Q: What surface does this nanobody cover on its target, a betaproteobacterial protein with a surface-adhesin protein E-like domain?

Target: MKKLSFITICTTLSLLPMMSALAAWQELGYNELMSVSVDVDTLQRSGDKAQMMSMLNFKKPGENQQTKAPVSSIIGLNEFNCSNATYRPIEFKEFGGKNGGGKLVSTNPTPDSPYEPVPQNSWQAGVFNVACRNK

Starting nanobody: QLQLVESGGGLVQAGGSLRLSCTASGSYGRIGWFRQGPGKEREFVAYIYAIGDQIYYADSVKGRFTISRDNAKNTLYLQMNSLKSEDTAVYYCAAKPPVTYALTPVWGKGTRVTVSS

Structure prediction before any mutation:
């Protein structure tokens, strides 16, 4: 095998981004309306709070409330309070295609959103269980 | 567009009761109440889901506040009993449209509740 010692510098090699792209999304589950996936490499925890990127893929397109453009996926950063099972969206983007494909329909920064309960049997509960695992 | 109109706020003595109303101009997937006290961030109070009638309360109001609705009038109620000075806030009706992927609510203008000693 050729030398692999060159990998010690994360800032200089194009090969590292290629590996990250291959493992970005893990599907957690689905129902008749959508699937939910997470990118566990984006997980950040601080005290009782956890943030992680998630993706919703819709079986049938939804639509943007303002423009009525079709939406087939949403990618967002959500923040969870692991101590009381609440959450809020921090930012989300709506896409015309699945898996963040197609047109970017909207970008929605929402960092001042109030926390609300994580509903039972929901996509938020799936993400919460991963983000708050071992709490 | 879904619009929400709150009413029923006012001045009430500690230990008293007040009932808030919120009339929706369209369909929703869930509807409920948030509040913002002086110098505080807006906080969750109660939600009800239109399908299945699941109800969620903040711990600070559980046992004292009751959320309910009249579907014929498309109106949501918050019965507030045993009021405390800490309940002083502007109360906002908040609803998400029927689609399950709406991430942010539509907000009402709010109704002020003041609880005096």
């Amino acid at each position: 095998m050729k030398k692999l010692s060159f990998i010690t510098i994360c800032t200089t090699l194009s090969l590292l981004p290629m590996m990250s792209a291959l493992a970005a999304w893990q599907e957690l589950g689905y129902n008749e309306l959508m699937s939910v996936s997470v990118d566990v490499d984006t997980l950040q925890r601080s005290g009782d709070k956890a943030q992680m990127m998630s993706m919703l893929n819709f079986k049938k397109p939804g639509e943007n409330q303002q423009t009525k453009a079709p939406v087939s996926s949403i990618i967002g950063l959500n923040e969870f309070n692991c101590s009381n099972a609440t959450y809020r969206p921090i930012e989300f983007k709506e896409f015309g295609g699945k898996n963040g494909g197609g047109k970017l329909v909207s970008t929605n920064p929402t960092p001042d959103s109030p926390y609300e309960p994580v509903p039972q049997n929901s996509w938020q509960a799936g993400v919460f269980n991963v983000a708050c695992r071992n709490k | 567009q879904l619009q929400l109109v709150e009413s029923g706020g006012g001045l009430v003595q500690a230990g008293g009761s007040l009932r808030l109303s919120c009339t929706a101009s369209g369909s929703y997937g869930r509807i409920g109440w948030f509040r913002q006290g002086p110098g505080k961030e807006r906080e969750f109070v109660a939600y009800i889901y239109a399908i299945g009638d699941q109800i969620y309360y903040a711990d600070s109001v559980k046992g004292r506040f009751t959320i309910s609705r009249d579907n014929a009038k498309n109106t949501l109620y918050l019965q507030m009993n045993s009021l405390k000075s800490e309940d002083t806030a502007v109360y906002y009706c908040a609803a998400k449209p029927p689609v399950t992927y709406a991430l942010t609510p539509v907000w009402g203008k709010g109704t002020r509740v003041t609880v005096s000693s």

A: Mostly strands, with an aromatic patch (F58, F92 and the helical W123) and a proline-rich stretch around E116. Numbering is sequential along each chain. All structures and binding outcomes here are predicted rather than measured.

Q: With the start as the reference, does the binder mutation L103F improve complementarity?

A: No, predicted binding worsens. In CDR3, L103 rests against target F92 and W123. Phenylalanine also reaches L56, I74 and P89, so extra contact need not mean a better fit.

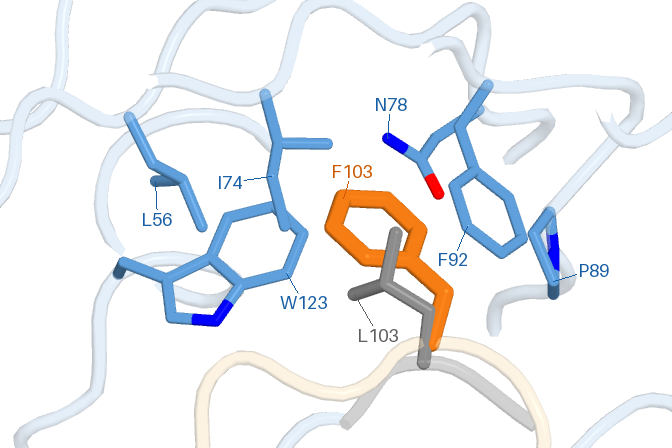
L103F near target F92 and W123, with the old side chain gray, the new one orange and target residues blue. Each close-up shows one of several predicted models, with close polar atoms joined by dashes; the description keeps to bonds found in a majority of the models.

Q: Suppose Y47V, Y56P and L103Q go in together. Is that an upgrade?

A: No, a large predicted downgrade. Flanking CDR2, position 47 loses target E116, while 56 loses P119 and its hydrogen bond to Q120's backbone. Binder Q103 puts a polar group against the aromatics. Any of these could contribute.

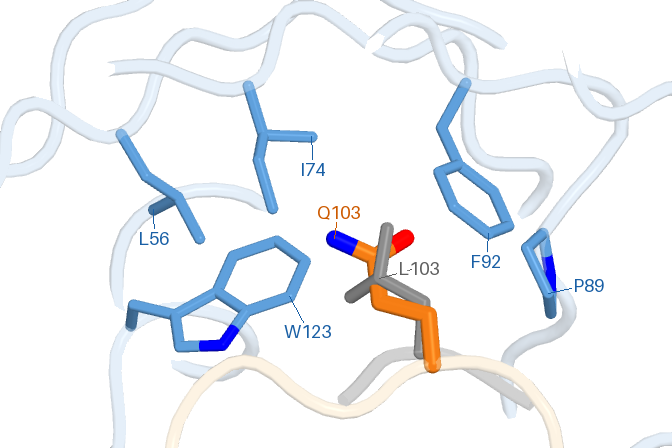
L103Q near target F92 and W123.

Q: Should Y56Q be avoided?

A: Yes, modelled binding drops. Glutamine keeps target P117 but loses P119 and the Q120 backbone bond, suggesting that tyrosine supplies both reach and a flat face for the prolines.

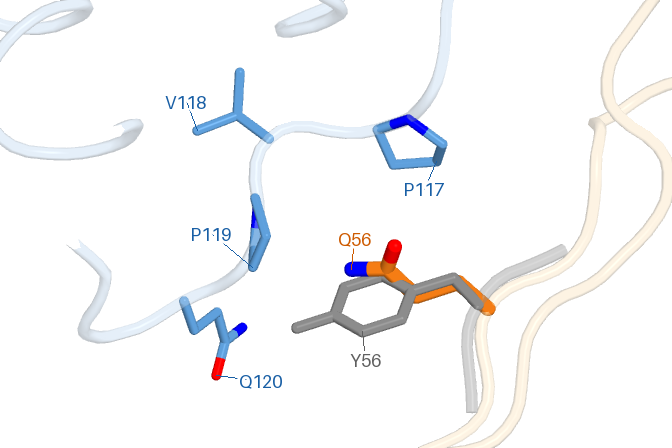
Y56Q beside target P117, P119 and Q120.

Q: Is the candidate with K96N, P97S and T104W an improvement?

A: No, it is predicted to be a long step backward. In the reference, these CDR3 residues respectively form a salt bridge with target E116, graze Q65 and touch T110. The candidate has no reliable placement, so its contacts are unknown.

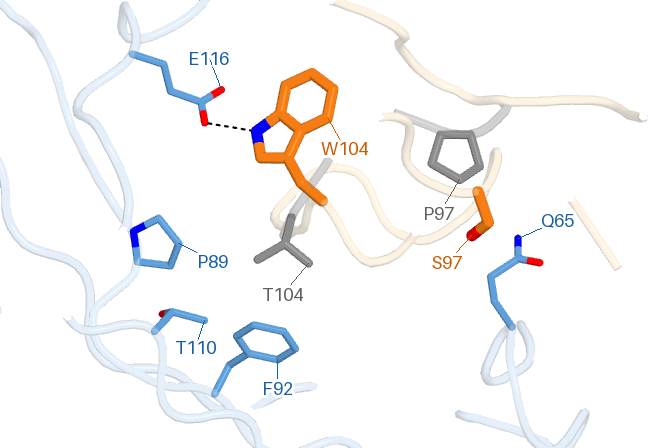
T104W and P97S with target Q65, F92 and T110.

Q: Is P105H worse than the reference?

A: No, it is predicted to be better. Proline makes no stable contact and histidine only grazes target E116, so the benefit may be indirect. Binder Q54 and T100 gain hydrogen bonds to target Q120 and W123, while binder Y47 moves from E116 to P117 and R30 loses its E116 salt bridge. This becomes the reference.

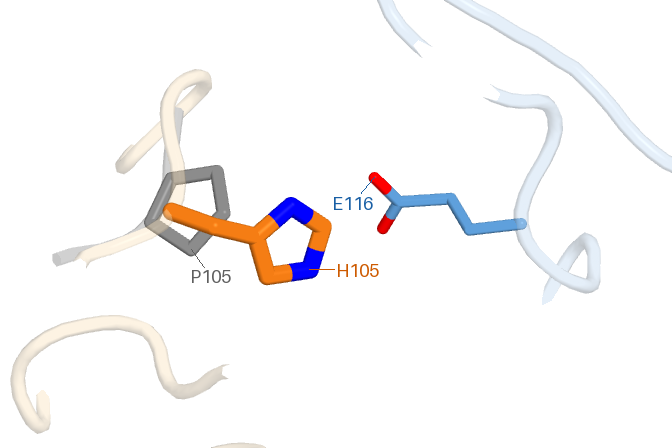
P105H beside target E116.

Q: Would it bind better or worse after Y49N, Q54E and T100E?

A: Better, by prediction, and all three carry forward. Position 49 gives up target P119, 54 keeps Q120, and 100 adds M34. Binder K96 also gains a hydrogen bond to target Y87, while binder R30 reaches P119 and Y47 regains E116. No single mutation can take the credit.

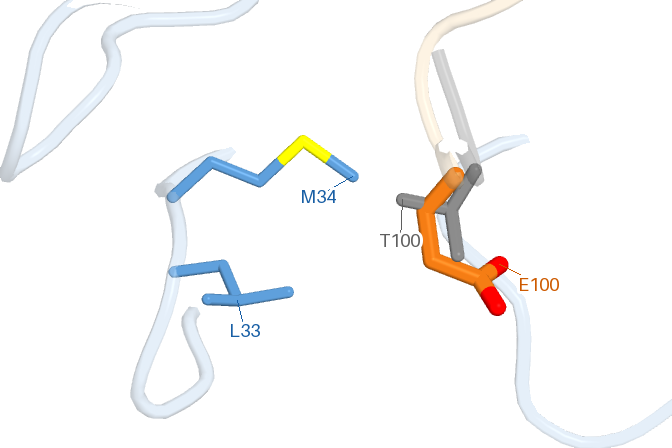
T100E near target L33 and M34.

Q: Does L103R improve the fit?

A: No, computed binding worsens. Arginine still meets target F92 and W123, but its charge probably suits those nonpolar rings less than leucine does.

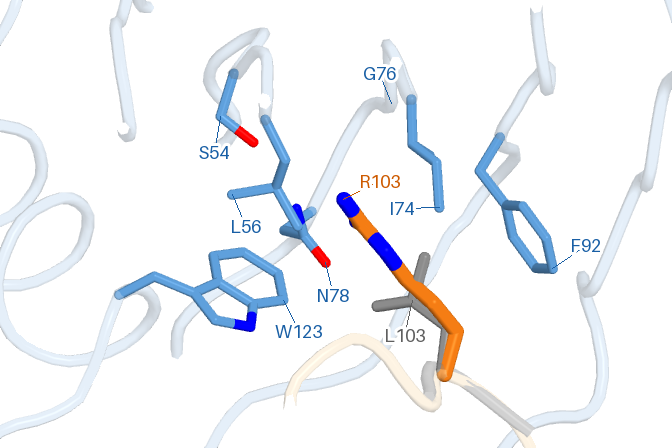
L103R among target I74, F92 and W123.

Q: Would swapping in T104D be an upgrade?

A: No, a steep predicted downgrade. Both side chains touch target F92, but binder E100 loses its backbone bond to target W123. Shielding a carboxylate from water beside F92 may be costly.

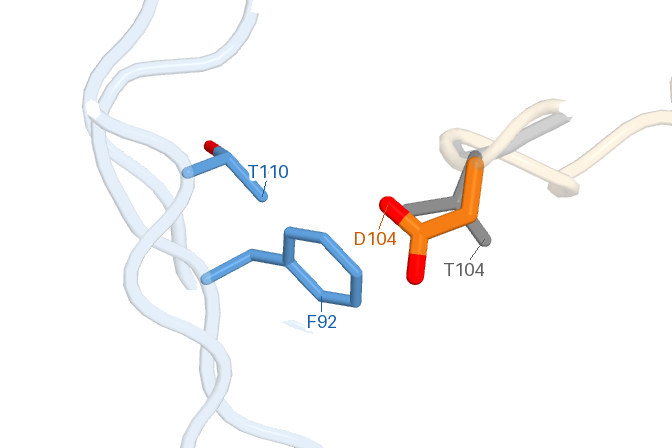
T104D near target F92 and T110.

Q: Should the combination of Y47R, E54R and L103Y be avoided?

A: Yes, expected binding drops sharply. Binder R47 trades packing for a salt bridge to target E116 and a bond to P117's backbone. Position 54 still bonds to Q120, and 103 adds target I74 and P89. These contacts don't explain the loss.

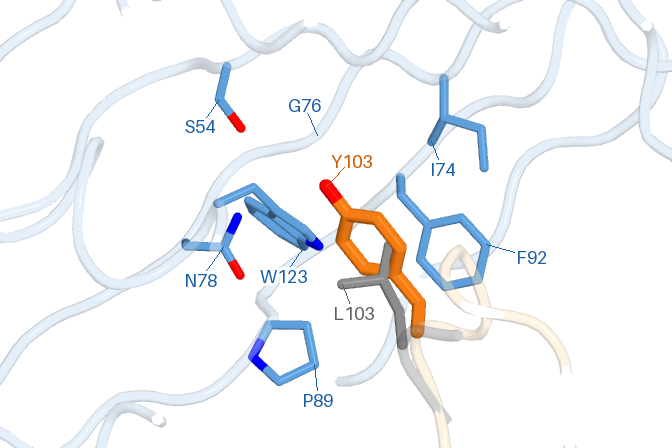
L103Y among target I74, P89, F92 and W123.

Q: Do Y56W, K96N and Y101V improve on the reference?

A: No, they are a major predicted setback. Position 56 loses its bond to target Q120, and 96 loses both Y87 and E116. Position 101 keeps target F58 but exchanges I74 and an E63 backbone bond for M34 and L56. Binder R30 picks up Y87 and E116, apparently without compensating.

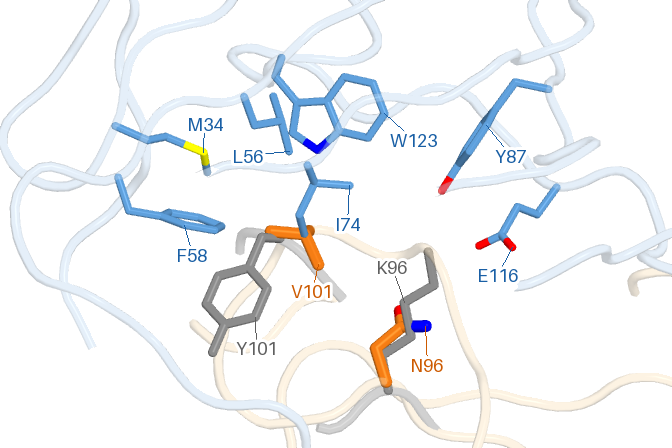
Y101V and K96N with target F58, Y87 and E116.

Q: Is E100Y worse at binding?

A: No, it is predicted to be about equivalent. Tyrosine keeps target M34, adds L33 and F58, and bonds to L33's backbone. Its W123 bond goes, as does binder E54's bond to Q120, perhaps cancelling the gain. The reference stays.

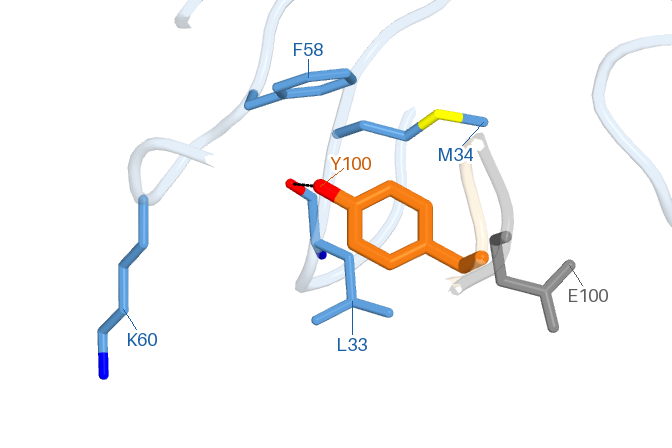
E100Y near target L33, M34 and F58.

Q: Is binding better or worse after Y47P, Y56F and Y101A?

A: Much worse, in the model. Position 47 loses target E116, and 56, lacking its hydroxyl, loses the Q120 bond. Alanine at 101 retains only target F58. The three effects cannot be separated.

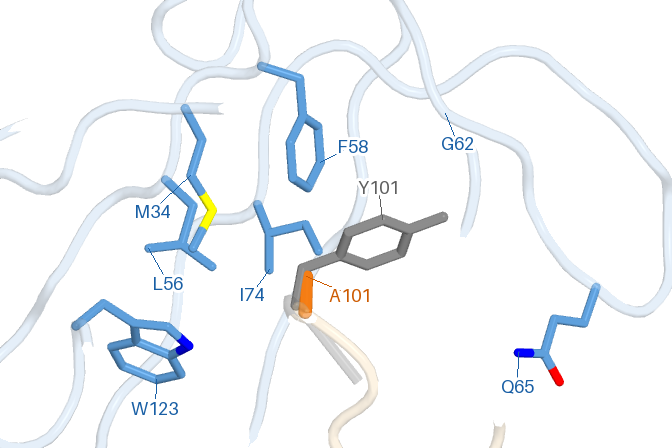
Y101A near target F58, G62 and I74.

Q: Do Y47R, L103G and H105P improve complementarity?

A: No, predicted binding worsens greatly, and no dependable arrangement emerges. The mutations replace the ring against target E116 and P117, remove the side chain against F92 and W123, and undo the favorable histidine.

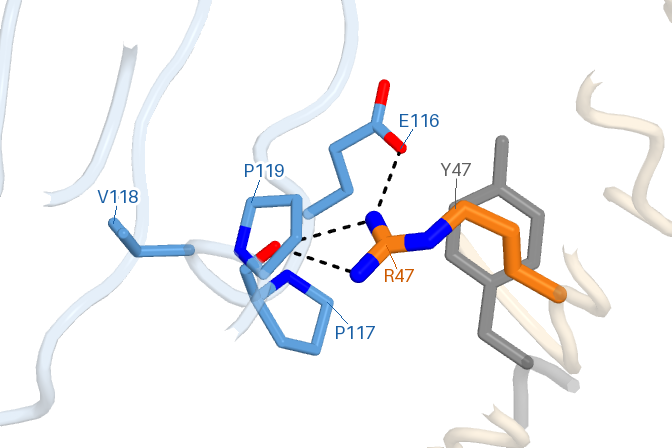
Y47R beside target E116 and P117.

Q: Suppose R30V, K96R and Y101Q are swapped in. An upgrade?

A: No, a large computed downgrade. Binder R96 preserves the links to target Y87 and E116, but 30 loses P119, and 101 loses I74 and the E63 bond. Removing the ring at 101 may matter, though it isn't isolated.

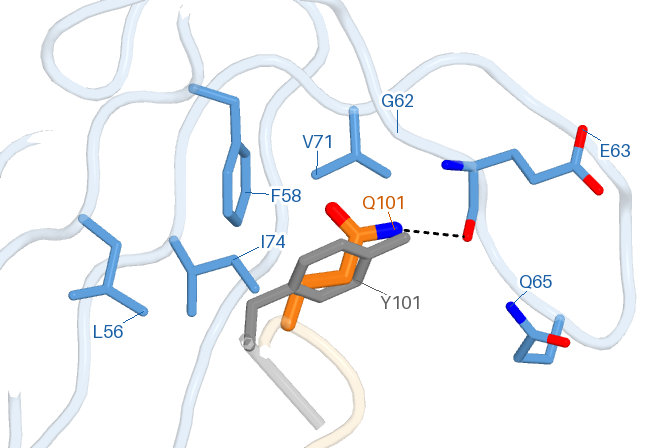
Y101Q near target F58, E63 and I74.

Q: Should R30D with E54Q and E100Y be avoided?

A: No, it boosts predicted binding and becomes the reference. Position 30 leaves target P119, 54 holds the Q120 bond, and 100 spreads from M34 onto L33 and F58. Since E100Y alone is neutral, the gain seems to need at least one companion mutation.

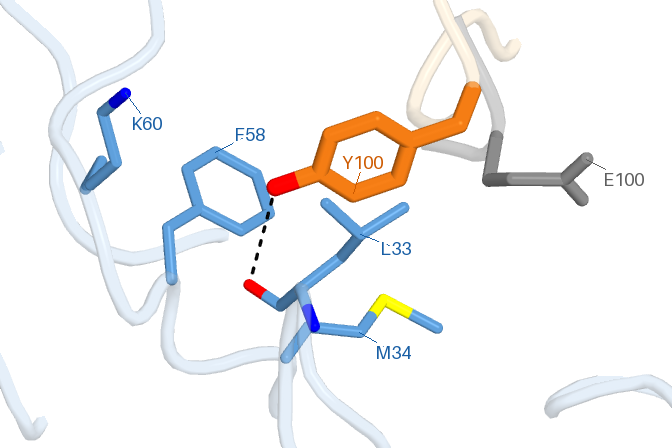
E100Y with target L33, M34, F58 and K60.

Q: Is K96D an improvement?

A: No, it is a big step backward in the prediction, with no trustworthy placement. Lysine bonds to target Y87 and pairs with E116, which aspartate would probably repel.

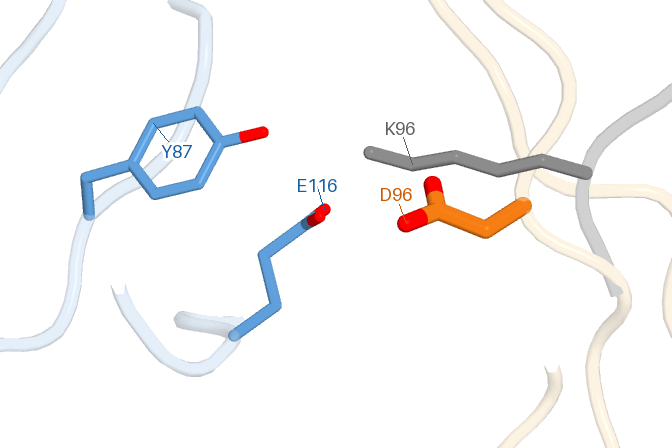
K96D laid onto the reference's pose, beside target Y87 and E116.

Q: Is the candidate with Y47V, Y56N and K96N worse?

A: Yes, far worse by prediction. Position 47 loses target P117, 56 loses the Q120 bond, and 96 loses Y87 and E116. The binder shifts, and its Y100 leaves target L33.

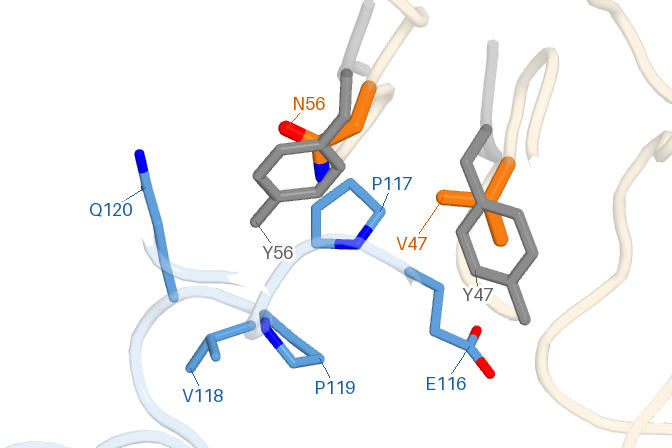
Y56N and Y47V along target E116 through Q120.

Q: Would it bind better or worse after H105K?

A: Much worse, according to the model. Where histidine grazes target E116, lysine forms a salt bridge, but binder K96 loses its own. The lysines may compete. Binder Y47 also loses target P117, and Y100 its bond to L33.

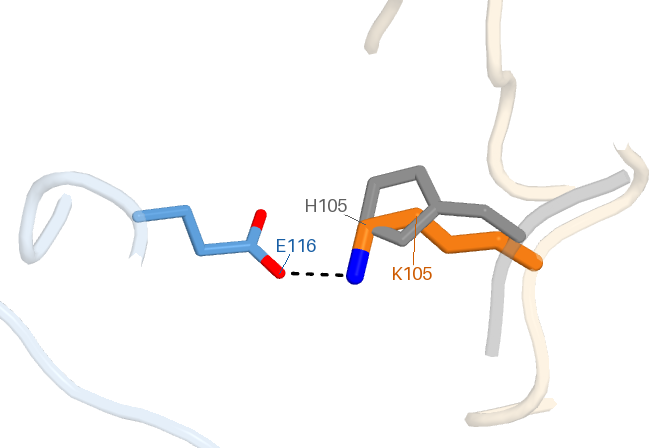
H105K beside target E116.

Q: Which design ranks best overall?

A: The one carrying R30D, Y49N, T100Y and P105H relative to the start. Its predicted binding is far better, and its interface is modelled with confidence.

Final nanobody: QLQLVESGGGLVQAGGSLRLSCTASGSYGDIGWFRQGPGKEREFVAYINAIGDQIYYADSVKGRFTISRDNAKNTLYLQMNSLKSEDTAVYYCAAKPPVYYALTHVWGKGTRVTVSS

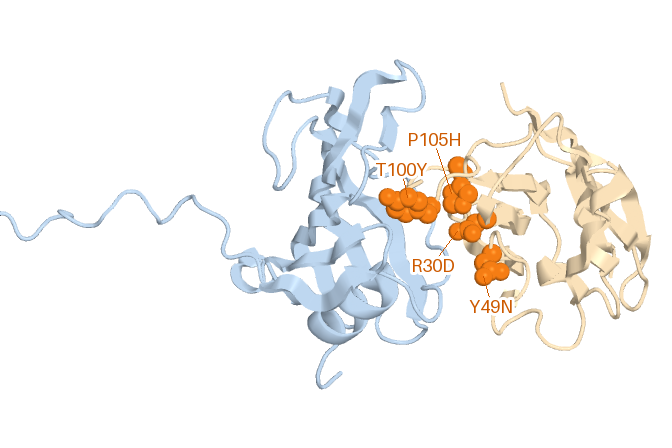
The final complex, with the target pale blue, the binder pale orange and side chains that differ from the start as orange spheres.

Q: What does this target want from a binder?

A: The predictions favor a positive side chain at binder position 96, with lysine engaging target E116 and Y87. Along the prolines they favor aromatics: binder F34 and W107 on P114, and F44, Y47 and Y56 on P117. Binder Y56 and Q54 also bond to target Q120's backbone.

On the nonpolar patch, the favored design sets tyrosines 100 and 101 around target F58, leucine 103 against I74, F92 and W123, and threonine 104 against F92. Histidine is preferred to proline or lysine at 105.

The predictions disfavor aspartate at 96 or 104, phenylalanine or arginine at 103, glutamine at 56, and a new salt bridge that costs K96 its partner.